Q: What surface does this 63-residue minibinder cover on its target, the chloroplastic 30S ribosomal protein 3 from Mesangiospermae?

A: It covers the target's N-terminal strand, a helix near the C-terminus and the tail beyond it. All structures and outcomes here are computed, not measured.

Q: The target sequence is MLVLKFIWMEKNIGIALDQLVPGHGSIPLSPYYFWPRKDAWEELRAKLEEKEWISQKQMIILLNQATDIINLWQQGGGSLSA

The starting binder is SEEAFKKALDRIAANNGIVISEEVKKHVMEFLEEKAGSKKEITYDELIKIIRKIAKKFKEKSQ

Folding the sequences together gives this model.
């Protein structure tokens, strides 16, 4: 089972891909990609395309989740510390 | 802006079949603020579970 994870930070949001193995926890499938320092969405997309076993449907779901999280972070100003 | 943040949160909740109130949004903002301070990993699914849990809590109180 593929899961998107993130680290919410003041100036960046990091996103990464894990494989969840029931009973064993999670296994990293990608490094962290950081927005807006780099185009983390495109980096995640490229990583997903590298893995031939990931279906197009699953890739779309994960990328939509990444879009949602990056957008949420960006609208929150990274920390809501205003 | 706070208003733009709340709209983005509405979109995420709607995409996951969750109806959230303004009070729920406030608590989710506080949760994310706390996570920003700790720099801990969060999965997308964990975020959805927290939103659902908070929404359920406030639904029960409204009864």
């Amino acid at each position: 089972m593929l899961v998107l994870k993130f680290i919410w930070m003041e100036k960046n949001i990091g996103i990464a891909l894990d494989q969840l193995v029931p009973g064993h926890g999670s296994i990293p499938l990608s490094p962290y990609y950081f927005w807006p320092r780099k185009d983390a969405w495109e980096e995640l997309r490229a990583k997903l395309e590298e893995k031939e076993w990931i279906s197009q449907k699953q890739m779309i779901i994960l990328l939509n989740q990444a879009t949602d999280i990056i957008n949420l972070w960006q609208q929150g100003g990274g920390s809501l510390s205003a | 802006s706070e208003e733009a943040f709340k709209k983005a949160l509405d979109r995420i909740a709607a995409n996951n079949g969750i109806v959230i109130s303004e009070e729920v949004k406030k608590h989710v903002m506080e949760f994310l603020e706390e996570k920003a301070g700790s720099k801990k990993e969060i999965t997308y699914d964990e975020l959805i579970k927290i939103i659902r849990k908070i929404a359920k809590k406030f639904k029960e109180k409204s009864q």

How do they meet?

A: The binder's first helix lies against target D68, L72 and Q75, and its second against target W8 and L80. Binder I42 and Y44 form backbone hydrogen bonds with target F6 and L4. Each step mutates the running best, initially this binder, and is compared with it.

Q: What comes of F to N at position 5, N to H at position 15 and E to K at position 33?

A: The step is predicted to be neutral, so it is not kept. Binder N5 retains target Q75 but loses W8, L72 and G76. Binder K33 settles against target L80 and binder M29 reaches target L72 and G76, which may compensate.

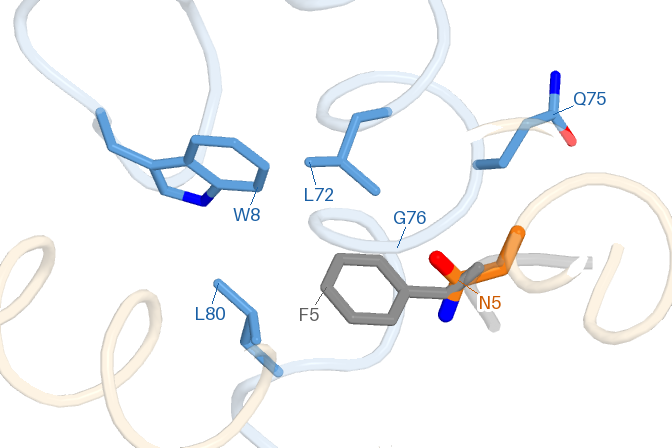
F to N at position 5 near target W8, L72 and Q75, with the old side chain gray, the new one orange and target residues blue. In every panel, a dashed line is a polar contact in that particular model; the description keeps to bonds found in a majority of the models.

Q: And L to V at position 9 with T to S at position 43?

A: It ranks about the same, and the starting binder stays. The shorter V9 only grazes target L72, while binder S43, like the threonine, just skims the target strand.

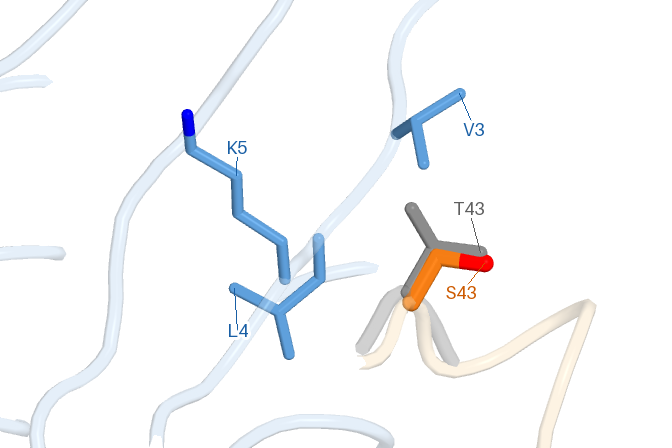
T to S at position 43, beside target V3, L4 and K5.

Q: What about F to R at position 5, E to S at position 41 and L to A at position 47?

A: Predicted affinity decreases. Binder R5 hydrogen-bonds with target Q74 and Q75 but leaves the hydrophobic W8 and L72. Binder S41 lacks the glutamate's salt bridge to target K5 and hydrogen bond to target Y32, and binder A47 no longer reaches target F6. Any of these losses could contribute.

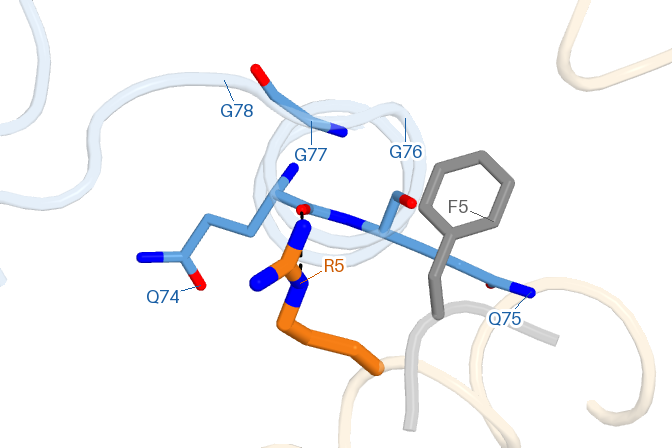
F to R at position 5 near target Q74 and Q75, with the old binder laid onto the new pose.

Q: How do L to I at position 32 and I to L at position 42 fare?

A: They are predicted to be harmless, but are not retained. Binder I32 still meets target W8, and binder L42 keeps both the backbone bond and the packing with target F6. Either isomer seems to suit these aromatic neighbors.

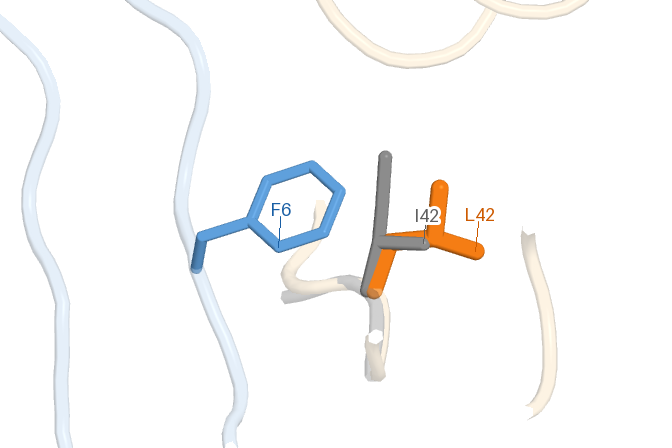
I to L at position 42, next to target F6.

Q: What follows from F to I at position 5, I to R at position 12 and Y to L at position 44?

A: The design ranks far worse, and cannot be placed reliably on the target. All three original residues lie against the target helix, so losing two rings and putting a charge near target L72 may spoil that fit.

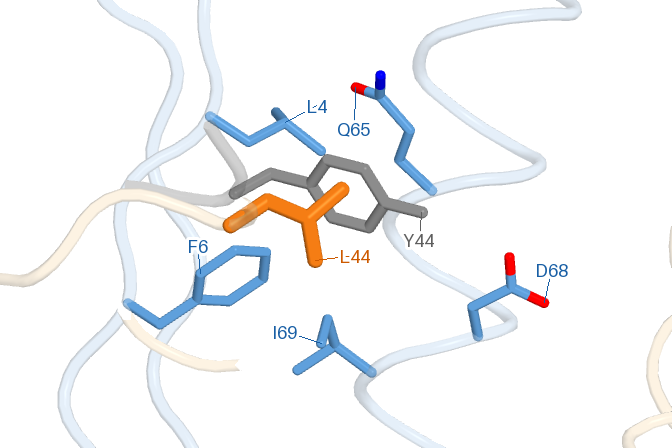
Y to L at position 44, with target L4, Q65 and I69.

Q: And A to W at position 8, E to L at position 41 and L to M at position 47?

A: These are predicted to be strongly deleterious. No dependable bound arrangement emerges, so the new contacts are unknown. Tryptophan may crowd target L72, and leucine cannot form a salt bridge with target K5.

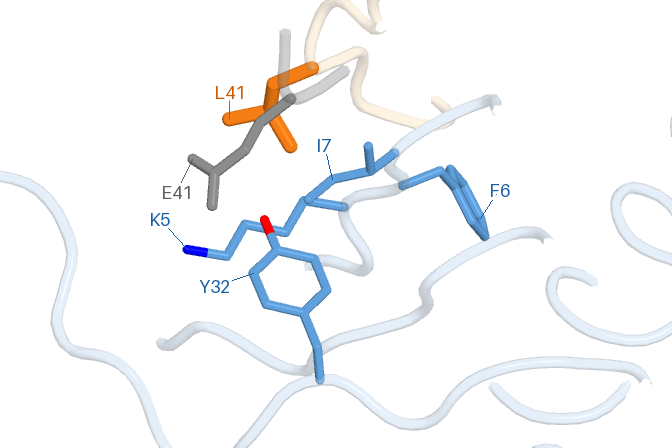
E to L at position 41, with target K5, I7 and Y32.

Q: What do A to N at position 8 and K to G at position 39 do?

A: Predicted affinity hardly moves, and neither is adopted. Binder N8 brushes target N71, L72 and Q75, where alanine rests on L72. Loop position 39 has only glancing contact before and after.

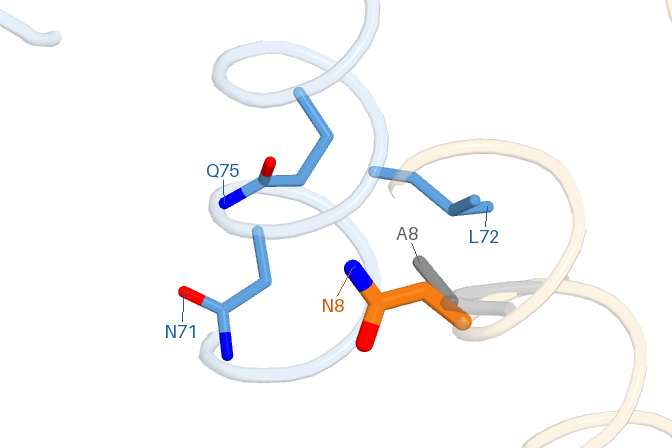
A to N at position 8, near target N71, L72 and Q75.

Q: How about I to W at position 12, A to W at position 36 and Y to H at position 44?

A: This is expected to hurt. Both tryptophans reach more of the target helix, and binder H44 keeps the backbone bond and meets target F6. However, binder F5 loses target W8, and binder I42 and L47 lose their packing against target F6. The added bulk may loosen the fit along the strand.

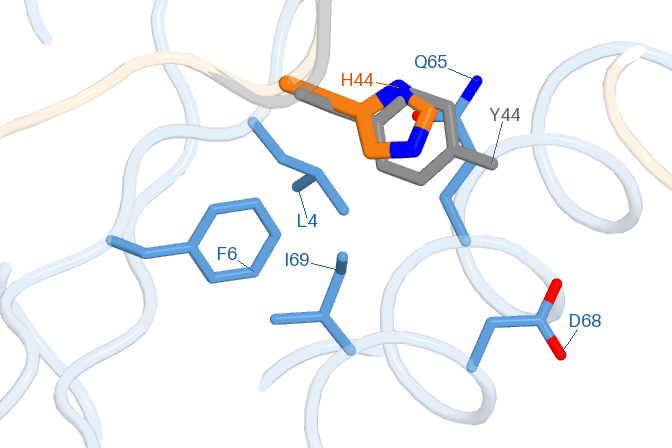
Y to H at position 44, among target F6, Q65 and I69.

Q: What happens with M to K at position 29 and Y to F at position 44?

A: Predicted affinity increases, and this becomes the running best. Binder K29 lies against target L80, as methionine does. Binder F44, lacking the hydroxyl, keeps the backbone bond to target L4 and contact with Q65, but loses I69. These contacts do not explain the gain.

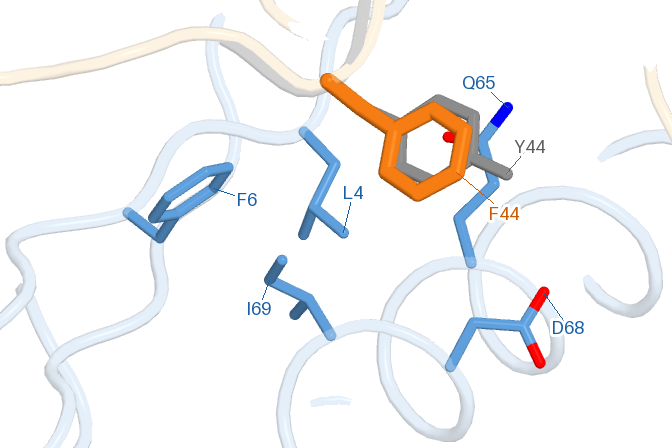
Y to F at position 44, near target L4, Q65 and I69.

Q: And A to S at position 8 with D to K at position 45?

A: The pair is predicted to be neutral and is set aside. Binder S8 preserves alanine's contact with target L72, and binder K45 makes firmer contact with target M1 to no evident benefit.

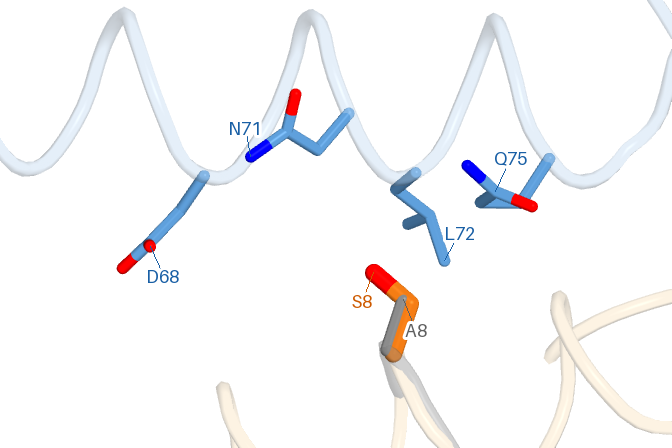
A to S at position 8, beside target N71 and L72.

Q: What of F to I at position 5, E to M at position 33 and A to W at position 36?

A: They are predicted to be very harmful. Binder I5 gives up target W8 and L72, both of which binder W36 contacts, while position 33 stays on target L80. Binder S1 loses its backbone bond to target Q75. Despite new polar contacts with target D68, the tryptophan may displace the start of the binder's first helix.

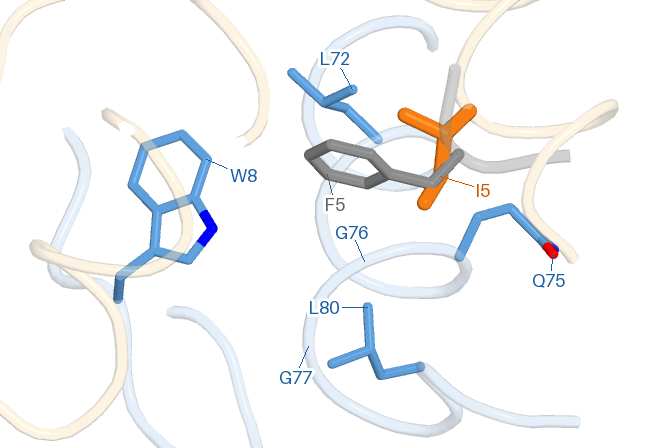
F to I at position 5, with target W8, L72, Q75 and G76.

Q: How do K to A at position 7, H to K at position 27 and K to G at position 39 compare?

A: They rank about level with the running best, which stands. Positions 7 and 27 make no lasting target contact, and 39 only skims target I7. Some contacts elsewhere lapse, including binder S1's bond to target Q75, so that bond seems dispensable.

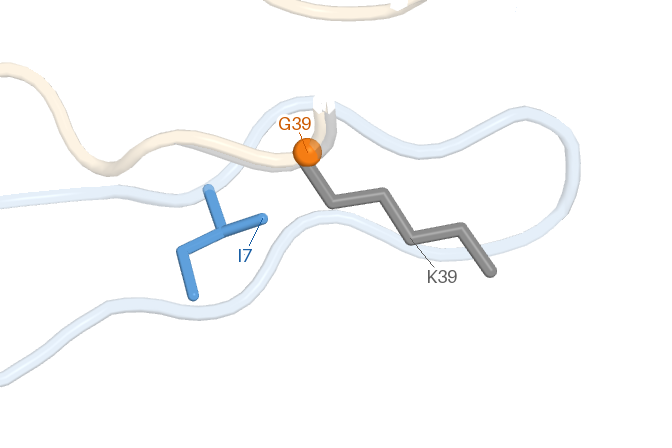
K to G at position 39, near target I7.

Q: What about A to I at position 36, E to D at position 41 and F to Q at position 44?

A: Predicted affinity decreases sharply, and the binder's placement becomes uncertain. Isoleucine may crowd target W8, aspartate may fall short of target K5 and Y32, and glutamine removes the ring beside target Q65. Their effects cannot be separated.

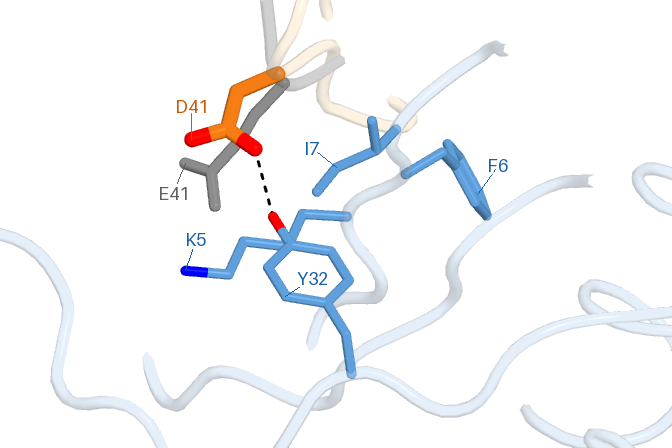
E to D at position 41, with target K5, I7 and Y32.

Q: And A to S at position 8, K to R at position 40 and I to V at position 42?

A: The step is predicted to be beneficial, and all three carry forward. Binder S8 still meets target L72, binder R40 stays at the fringe, and binder V42 keeps its contacts with target F6. Binder F44 gains target D68, but no clear cause stands out.

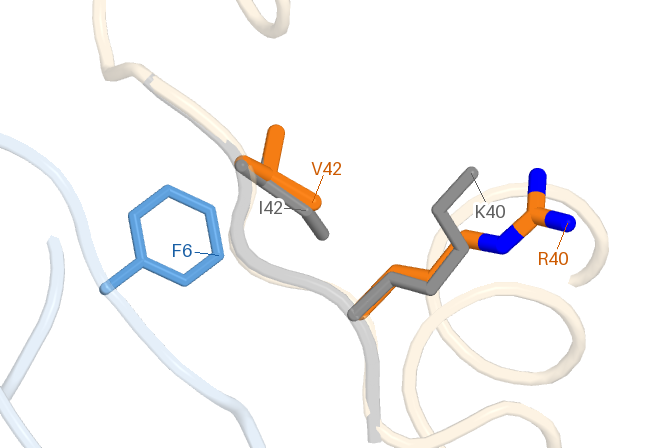
I to V at position 42 and K to R at position 40, beside target F6.

Q: What comes of A to V at position 36 and F to S at position 44?

A: They are expected to hurt greatly, and no trustworthy complex is predicted. Serine probably cannot cover target Q65 and D68 as the ring does, and branched valine may fit poorly against target W8.

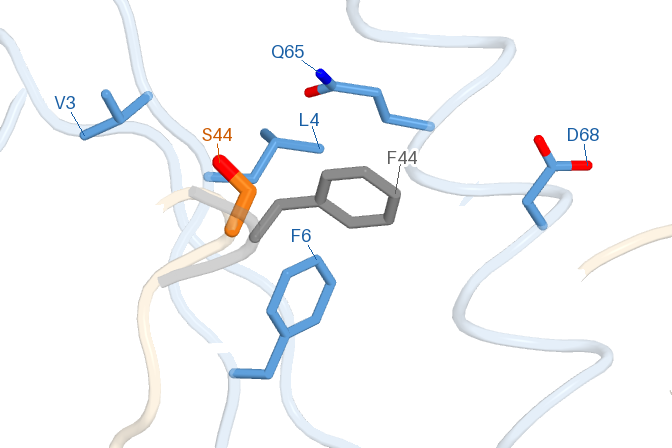
F to S at position 44, with target L4, Q65 and D68.

Q: How about E to K at position 33, V to I at position 42 and I to A at position 54?

A: This ranks better and becomes the running best. Binder K33 reaches target L80, plausibly through its long aliphatic stem, where glutamate has no stable contact. Binder I42 holds target F6 as before, position 54 stays off the interface, and binder F44 trades target D68 for I69. No single mutation can take the credit.

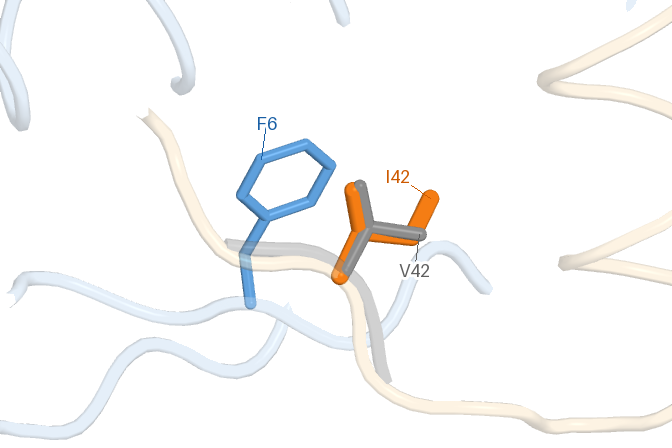
V to I at position 42, next to target F6.

Q: And K to M at position 29 with F to Y at position 44?

A: The pair is predicted to be harmful and is dropped. In the running best, K29 rests on target L80 and hydrogen-bonds to the backbone of target A82. Methionine cannot donate that bond and only grazes L80. Binder Y44 adds a hydrogen bond to target D68, but binder L32 loses target F6. The looser hold on the tail may matter, though the two mutations are never separated.

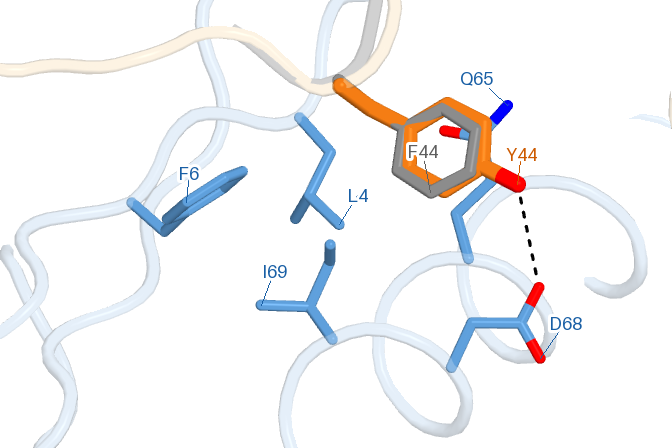
F to Y at position 44, near target Q65, D68 and I69.

Q: Which design is best overall?

A: It carries S8, K29, K33, R40, F44 and A54, ranks far better than the start, and has a confidently predicted interface. Its sequence is SEEAFKKSLDRIAANNGIVISEEVKKHVKEFLKEKAGSKREITFDELIKIIRKAAKKFKEKSQ

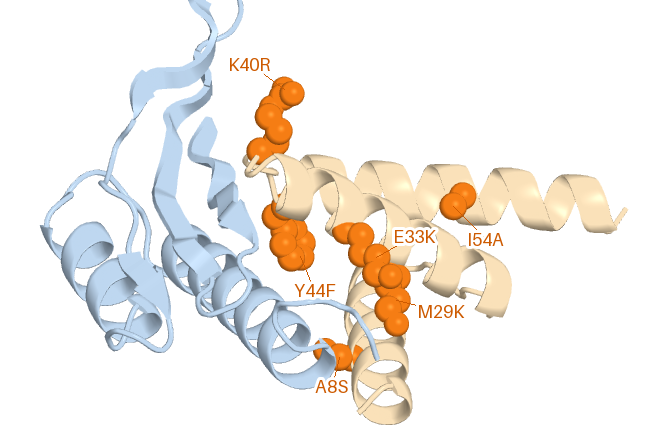
The final complex, with the target pale blue, the binder pale orange and side chains that differ from the start as orange spheres.

Q: What does this target want from a binder?

A: Along the target strand, the predictions favor backbone pairing from binder positions 42 and 44, with an aliphatic residue at 42 and phenylalanine at 44, plus glutamate at 41 for target K5 and Y32. Around target L72, they favor a small residue at binder position 8 and hydrophobic ones at 5, 9 and 12, although asparagine at 5 is tolerated in one combination. Target W8 suits leucine or isoleucine at 32 and alanine at 36, and the tail around target L80 suits lysines at 29 and 33.

The predictions disfavor steps that enlarge binder A36, replace E41 or I12, put tryptophan at 8, put arginine or isoleucine at 5, or remove the six-membered ring at 44. Because these mutations all arrive with others, each preference is an inference.